A phenylalanine on one of the helices of the target, the Sigma D regulator from the Alteromonas/Salinimonas group, lay at the centre of the site covered by the starting nanobody (VHH). All structures and binding effects described here were computed, and none was measured. Residues are numbered sequentially along each chain, not by an antibody scheme.

Target: MLDKLEQLQDQWGGHSTIVDSWLNARQQLLIHYCQLAGLNKTSVSLPEQQQVSEFCNMLMDYLSAGHFEVYELLVSDDDEGLGLKQRVYPLLSATTDSALKFNDDFATELSAVNSRRFDRELAALGEVLEDRFTLEDKLIQHMFEAHGPKHIQRAQQAKSD

Starting nanobody: QVQLVESGGGLVQAGGSLRLSCAASGFISRTDFMGWYRQAPGKEREFVAAISVSGGRTYYADSVKGRFTISRDNAKNTVYLQMNSLKPEDTAVYYCAVIRLGGVISEEAVDYWGQGTQVTVSS

Predicted starting complex, target first:
């Protein structure tokens, strides 16, 4: 996940401040996920509530930025973009629902949860996030192919016509 | 079941200010957003601003950034839109909304709409 993210940031960087900030938020989310997952490797105890609450807050920031700001920037207003939207958005919604459930279960109260349940649910969230990032990367790649390096692509197409 | 009641609309001169309020009754999930959409005559309804129910996250349409501020009073279950430096193009019916994050990525993500309040900005 981190290696793919760094490659996308290198490709996309500088084209949109909103998209750049969002991809940086994804990177920070992944770093904190790994810290939570690592903290539970050798212990039967739950992590500190503050650490889980901070991660869940970052998760909600990431999800909402996508919803309100980013996805509309990534999908073109043409037949290809509409088709991509129809294939991808329902699957994004399913991953959102899974992430919201994790937030509801753990963001504010861990005291009724044992560490085995937390570890299982955190691992399941990791799989959900991997699926979500793959879907979002399809949107990013679509927009890169449509707009960047858009001048070269459009100039080459105009010469061929 | 959620009901949303907007208030604070009216007529104002360009450059002026208005503050819209939206009182909500009923249950709203902590992962939801409350916000504002607007519809000018002959135009599609468009997003204006949203705030998370927890109050920590705000989003604005580009056309209103720096001029509008959304806020929430959790004790009163009320959302406010402070609109400064108003322009004639801000003239619209403003709708309060409850927005599900887990829904589709569009206007269809709105679970509940208010009745709307008219804002008219004269030149």

That phenylalanine, the target's F68, was surrounded by the binder's F33 (CDR1), F47 (framework), A50 and Y59 (CDR2), and I99 (CDR3). Each design changed binder residues in the template, the best sequence up to that point, and was compared with it.

The first design was T31V+G102M. T31 in CDR1 had rested against the target's M60 and L100, while G102 in CDR3 only grazed its S93, T96, D97 and L100. The pair came out behind in the prediction. V31 kept L100 but lost M60, and M102 made a backbone hydrogen bond to the target's H67. Neither change could be blamed separately.

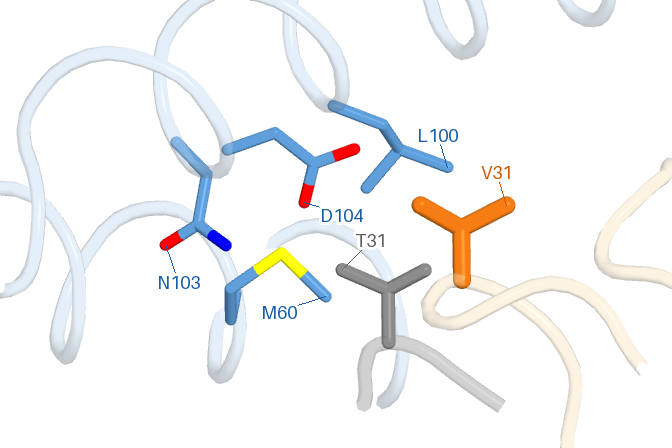
T31V beside the target's M60, L100, N103 and D104, with the old side chain gray, the new one orange and target residues blue. Throughout, dashed lines are the polar contacts of just the one model drawn; the text goes by what most predictions agree on, which may be fewer bonds.

Y59K replaced a tyrosine that lay across the target's S64, A65, F68 and E69 and hydrogen-bonded to S64 and the A65 backbone. It scored far below the template, and the model found no reliable placement for the binder. A flexible, charged chain was probably a poor substitute for a flat ring with a well-placed hydroxyl.

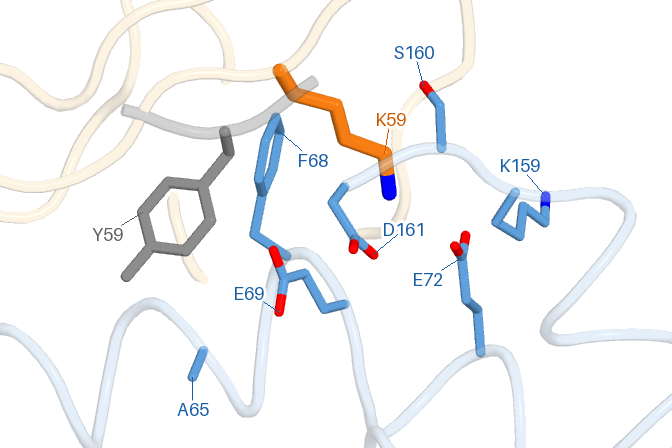
Y59K with the target's A65, F68, E69 and E72.

A109T altered a CDR3 alanine that just reached the target's H67. The modelled interaction got stronger, and this design became the template. T109 sat against H67, the backbones of the binder's G102 and I105 gained hydrogen bonds to that same residue, and its L101 reached the target's F68. The larger side chain may have helped settle the loop around the histidine.

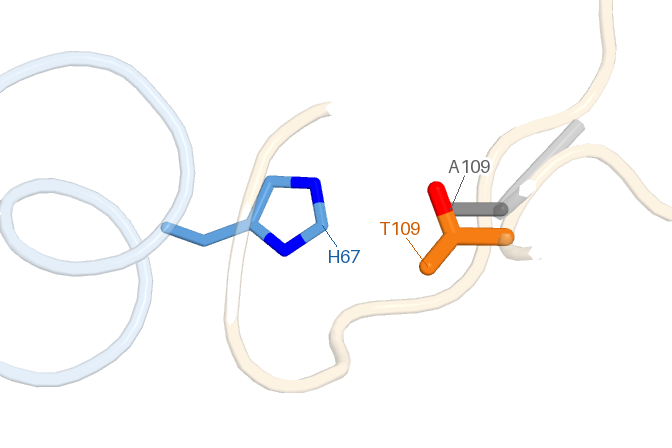
A109T next to the target's H67.

V104T put a hydroxyl in place of one methyl group of a CDR3 valine touching the target's Y71 and Y89. It came out ahead in the prediction and was carried forward. T104 kept the Y89 contact and showed no new hydrogen bond, so the contacts did not explain the gain.

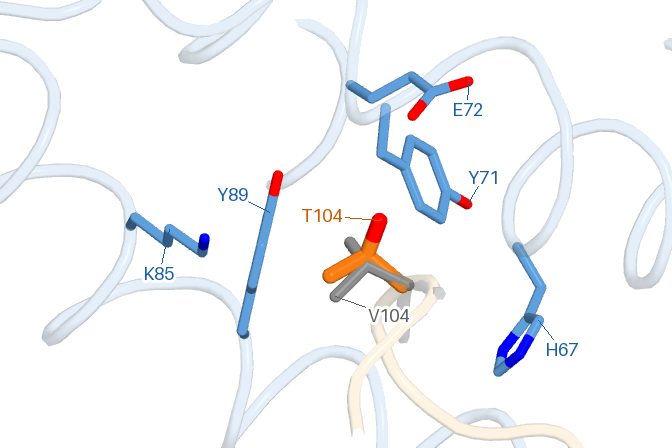
V104T among the target's H67, Y71, E72 and Y89.

T31Y+Y59F changed the threonine lying against the target's M60, L100 and N103, and took the hydroxyl off the tyrosine bonded to its S64 and A65. This design was predicted to bind much more weakly. Y31 added a contact with the target's D104 and a hydrogen bond to its N103 backbone, while F59 kept the ring contacts but no hydrogen bonds. CDR3 also lost its contact with the target's L100 and backbone bonds to T96 and H67. The missing hydroxyl, the bulk at position 31, or both could have been responsible.

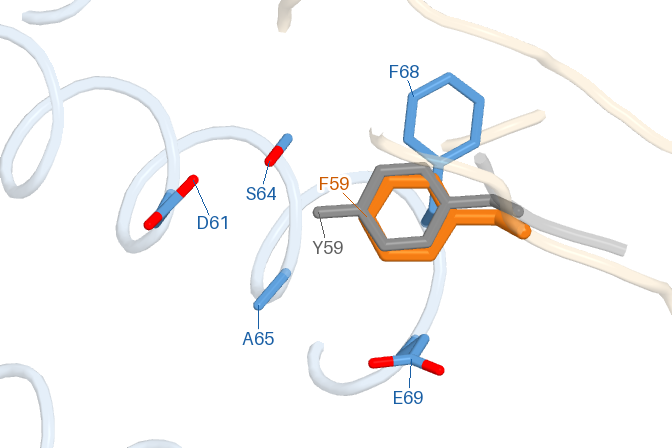
Y59F with the target's S64, A65, F68 and E69.

I99L moved the branch point of a CDR3 side chain that touched the target's F68. The design fell far behind in the prediction. L99 still met F68, but L101 left the target's L100, and the backbone bonds from G102 to the target's T96 and from I105 to its H67 disappeared. Isoleucine's shape apparently supported the rest of the loop in a way that an equally hydrophobic isomer could not.

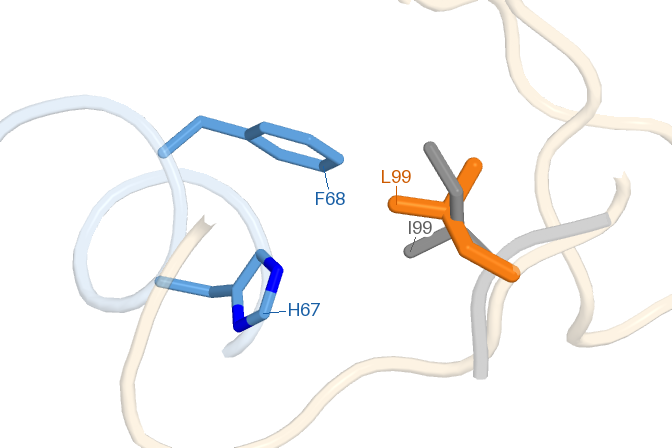
I99L beside the target's H67 and F68.

G55N+G103V gave side chains to two glycines. G55 in CDR2 had no lasting contact, and G103 in CDR3 only skimmed the target's G66, H67, Y71, Y89, L92 and S93. The pair scored above the template and replaced it. N55 hydrogen-bonded to the target's N57 and D61, and V103 nestled against its Y71, Y89, L92 and S93. The binder's R30 and R100 picked up the target's T108 and L100 respectively, while its R57 let go of the target's N57 and M60. An amide suited the polar patch and a valine the largely hydrophobic one, so either could have contributed.

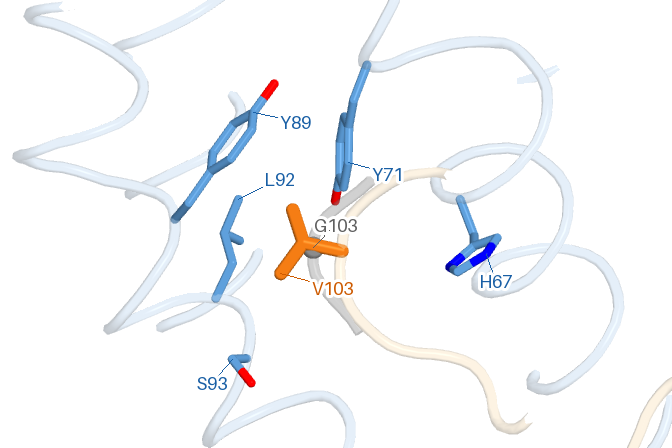
G103V among the target's Y71, Y89, L92 and S93.

R57S shortened the CDR2 arginine that formed a salt bridge with the target's D61. The prediction stayed about level, and the template was kept. S57 hydrogen-bonded to D61 instead, suggesting that the charge pair was dispensable, perhaps because the binder's N55 also engaged this aspartate.

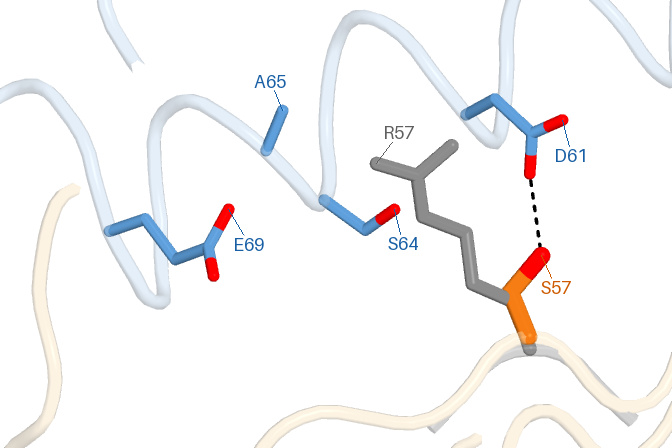
R57S with the target's D61, S64 and A65.

L101P replaced a CDR3 leucine surrounded by the target's M60, L63, S64, H67, F68 and L100. The modelled interaction got weaker. Proline made only glancing contacts and the loop rearranged: T104 and I105 gained contacts with the target's H67, but G102 lost its bond to T96 and T104 left Y71 and Y89. Proline was probably too short to fill the leucine's place, and it also constrained the backbone.

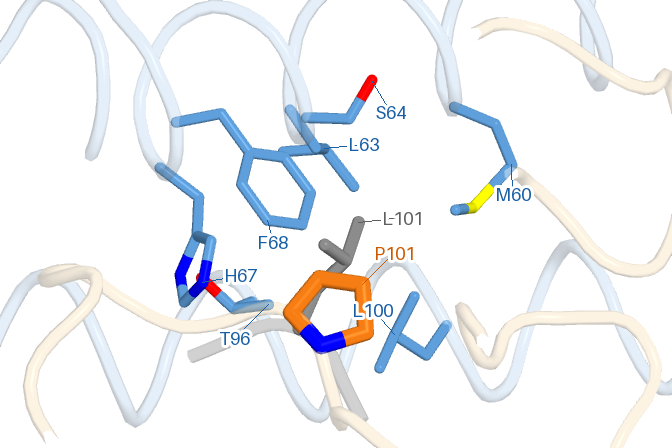
L101P among the target's M60, L63, H67, F68 and L100.

I99L+L101A changed both the isoleucine on the target's F68 and the leucine lying between its F68, M60 and L100. It scored far below the template, with no dependable model of the complex. I99L had already been costly alone, so the alanine's share was unclear, though it presumably left hydrophobic space unfilled.

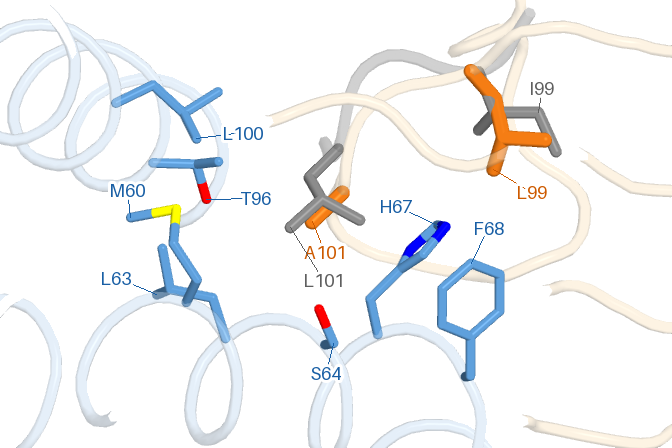
L101A and I99L with the target's M60, L63, F68 and L100.

Y59A removed the whole ring that spanned the target's S64, A65, F68 and E69, along with its hydrogen bonds. The design was predicted to bind more weakly. A59 touched only F68. The binder's S29 lost a hydrogen bond to the target's D104, and its T104 moved from the target's Y71 and Y89 toward H67. The tyrosine thus seemed to help position the whole binder, although the contacts did not show why alanine cost less than lysine had.

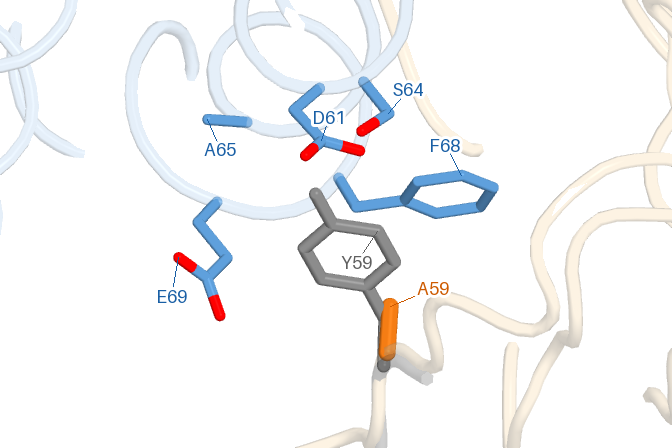
Y59A with the target's S64, A65, F68 and E69.

G102L added a side chain where the CDR3 backbone hydrogen-bonded to the target's H67 and T96. It came out far behind in the prediction, and no bound arrangement could be trusted. The loop may have needed glycine's small size or backbone freedom here, which would also fit the earlier, milder setback with methionine in a double change.

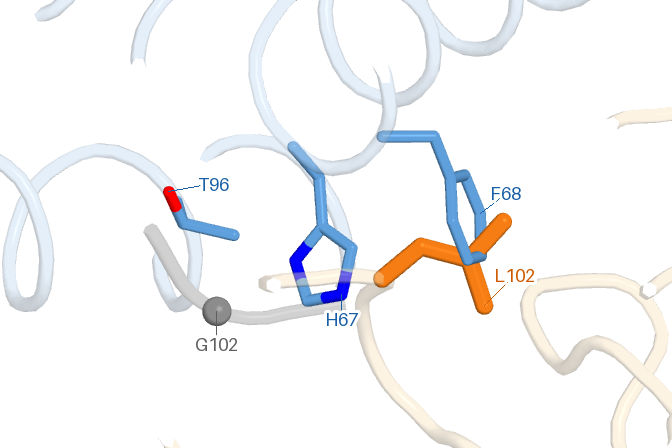
G102L laid onto the template's pose, beside the target's H67, F68 and T96.

R57K exchanged the arginine paired with the target's D61 for another positive residue. The design scored about the same as the template and was not adopted. K57 hardly reached D61. As with serine, losing the salt bridge appeared to matter little.

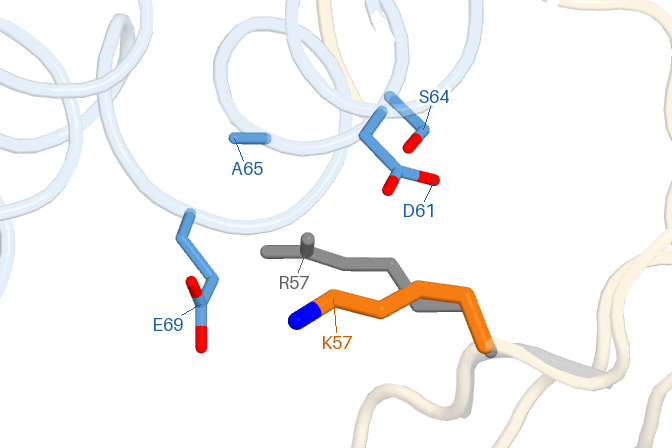
R57K with the target's D61, S64 and A65.

T104I made the threonine against the target's Y71 and Y89 larger and nonpolar. The modelled interaction was essentially unchanged, so threonine stayed. I104 touched both tyrosines too. Since isoleucine matched threonine, polarity alone was an unlikely explanation for the earlier gain over valine.

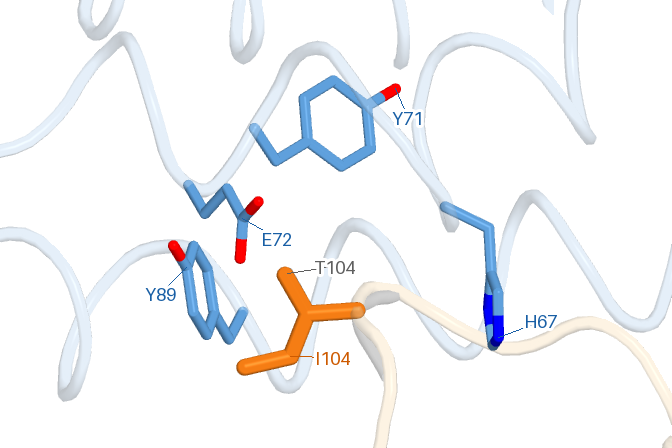
T104I beside the target's Y71 and Y89.

Y59S+T104N put small polar residues in place of the tyrosine on the target's S64, A65, F68 and E69 and the threonine on its Y71 and Y89. Predicted binding was much weaker. S59 retained only F68, and N104 traded the tyrosines for a backbone bond to the target's H67. The binder's R57 gained a hydrogen bond to the target's S64, but its S29, R100 and V103 lost the target's D104, L100 and Y71 respectively. The other results at position 59 made the missing tyrosine a likely contributor, though asparagine could have added to the loss.

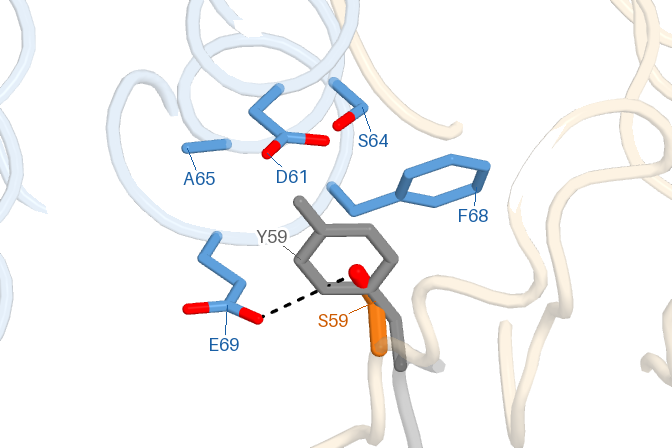
Y59S with the target's S64, A65, F68 and E69.

F33L replaced the CDR1 ring that leaned on the target's S64 and F68. The design scored far below the template and could not be placed on the target with confidence. Leucine preserved hydrophobicity, so what was missing was probably the broad aromatic face against F68.

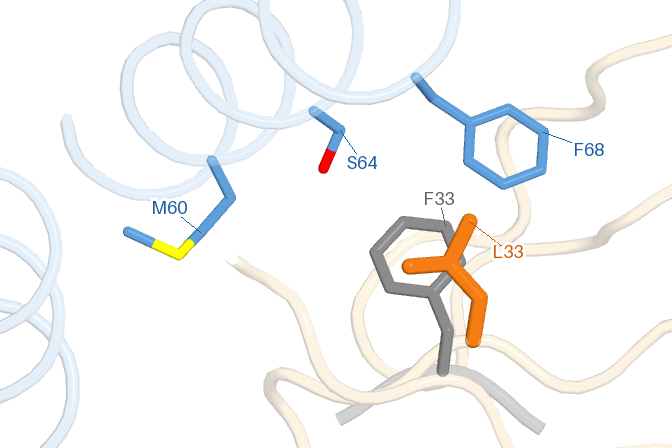
F33L with the target's M60, S64 and F68.

T104S+I105P changed neighbouring CDR3 residues. T104 had touched the target's Y71 and Y89, while I105 touched its F68 and shared a backbone-to-backbone hydrogen bond with H67. The prediction showed little difference, and the template stood. P105, which has no backbone NH, lost that bond but lay against H67 and F68. S104 left the tyrosines, and both its backbone and that of V103 bonded to H67. These alternative contacts may have made up for the losses.

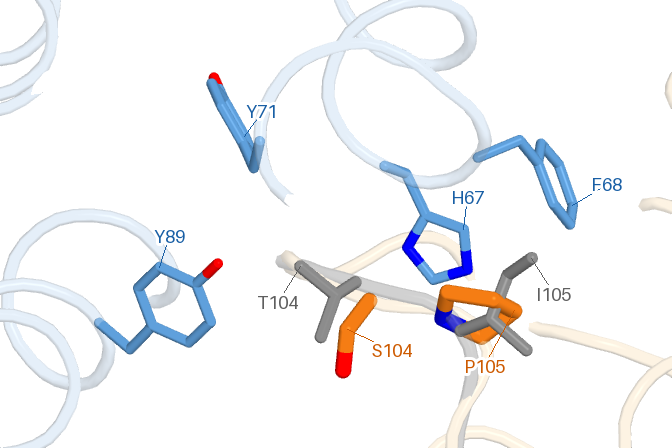
T104S and I105P with the target's H67, F68, Y71 and Y89.

V103A trimmed the valine set against the target's Y71, Y89, L92 and S93. It came out roughly even in the prediction and was not taken up. A103 kept Y89 and made a backbone bond to S93, while the binder's T104 and I105 gained contacts with the target's H67. Valine's full bulk therefore seemed unnecessary, and the earlier gain from G55N+G103V could have come from the asparagine, from having even a small side chain at 103, or both.

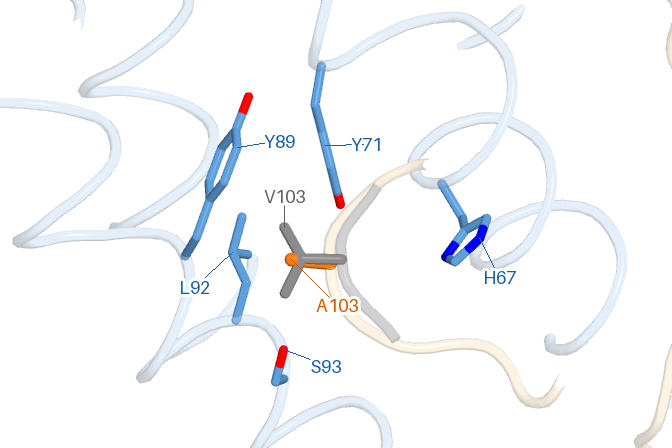
V103A among the target's Y71, Y89, L92 and S93.

The best design overall carried G55N+G103V+V104T+A109T. It scored far above the starting nanobody in the prediction, with a confidently modelled interface.

Final nanobody: QVQLVESGGGLVQAGGSLRLSCAASGFISRTDFMGWYRQAPGKEREFVAAISVSNGRTYYADSVKGRFTISRDNAKNTVYLQMNSLKPEDTAVYYCAVIRLGVTISEETVDYWGQGTQVTVSS

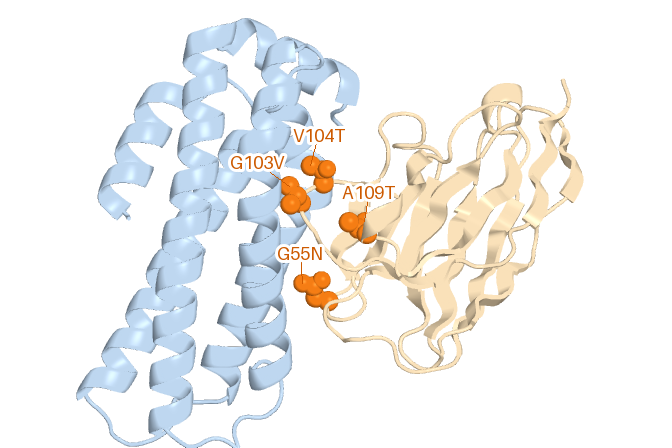
The whole final complex, with the target pale blue, the binder pale orange and the side chains that differ from the start as orange spheres.

The predictions favored a binder that enclosed the target's F68 and the neighbouring S64 and H67 with closely fitted side chains. That meant an aromatic F33, a tyrosine at 59 offering both ring and hydroxyl, a beta-branched I99, and L101 reaching toward the target's M60, L63 and L100. Glycine was preferred at 102, where the backbone met the target's H67 and T96. Threonine did better than alanine at 109, against H67, and better than valine at 104. N55, facing the target's N57 and D61, was favored as part of a pair with V103.

There was more latitude at the binder's position 57 (arginine, lysine or serine), 103 (valine or alanine) and 104 (threonine or isoleucine, or serine alongside P105). The predictions argued against replacing Y59, putting proline at 101 or bulk at 102, and assuming that leucine could stand in for F33 or I99 just because it is hydrophobic.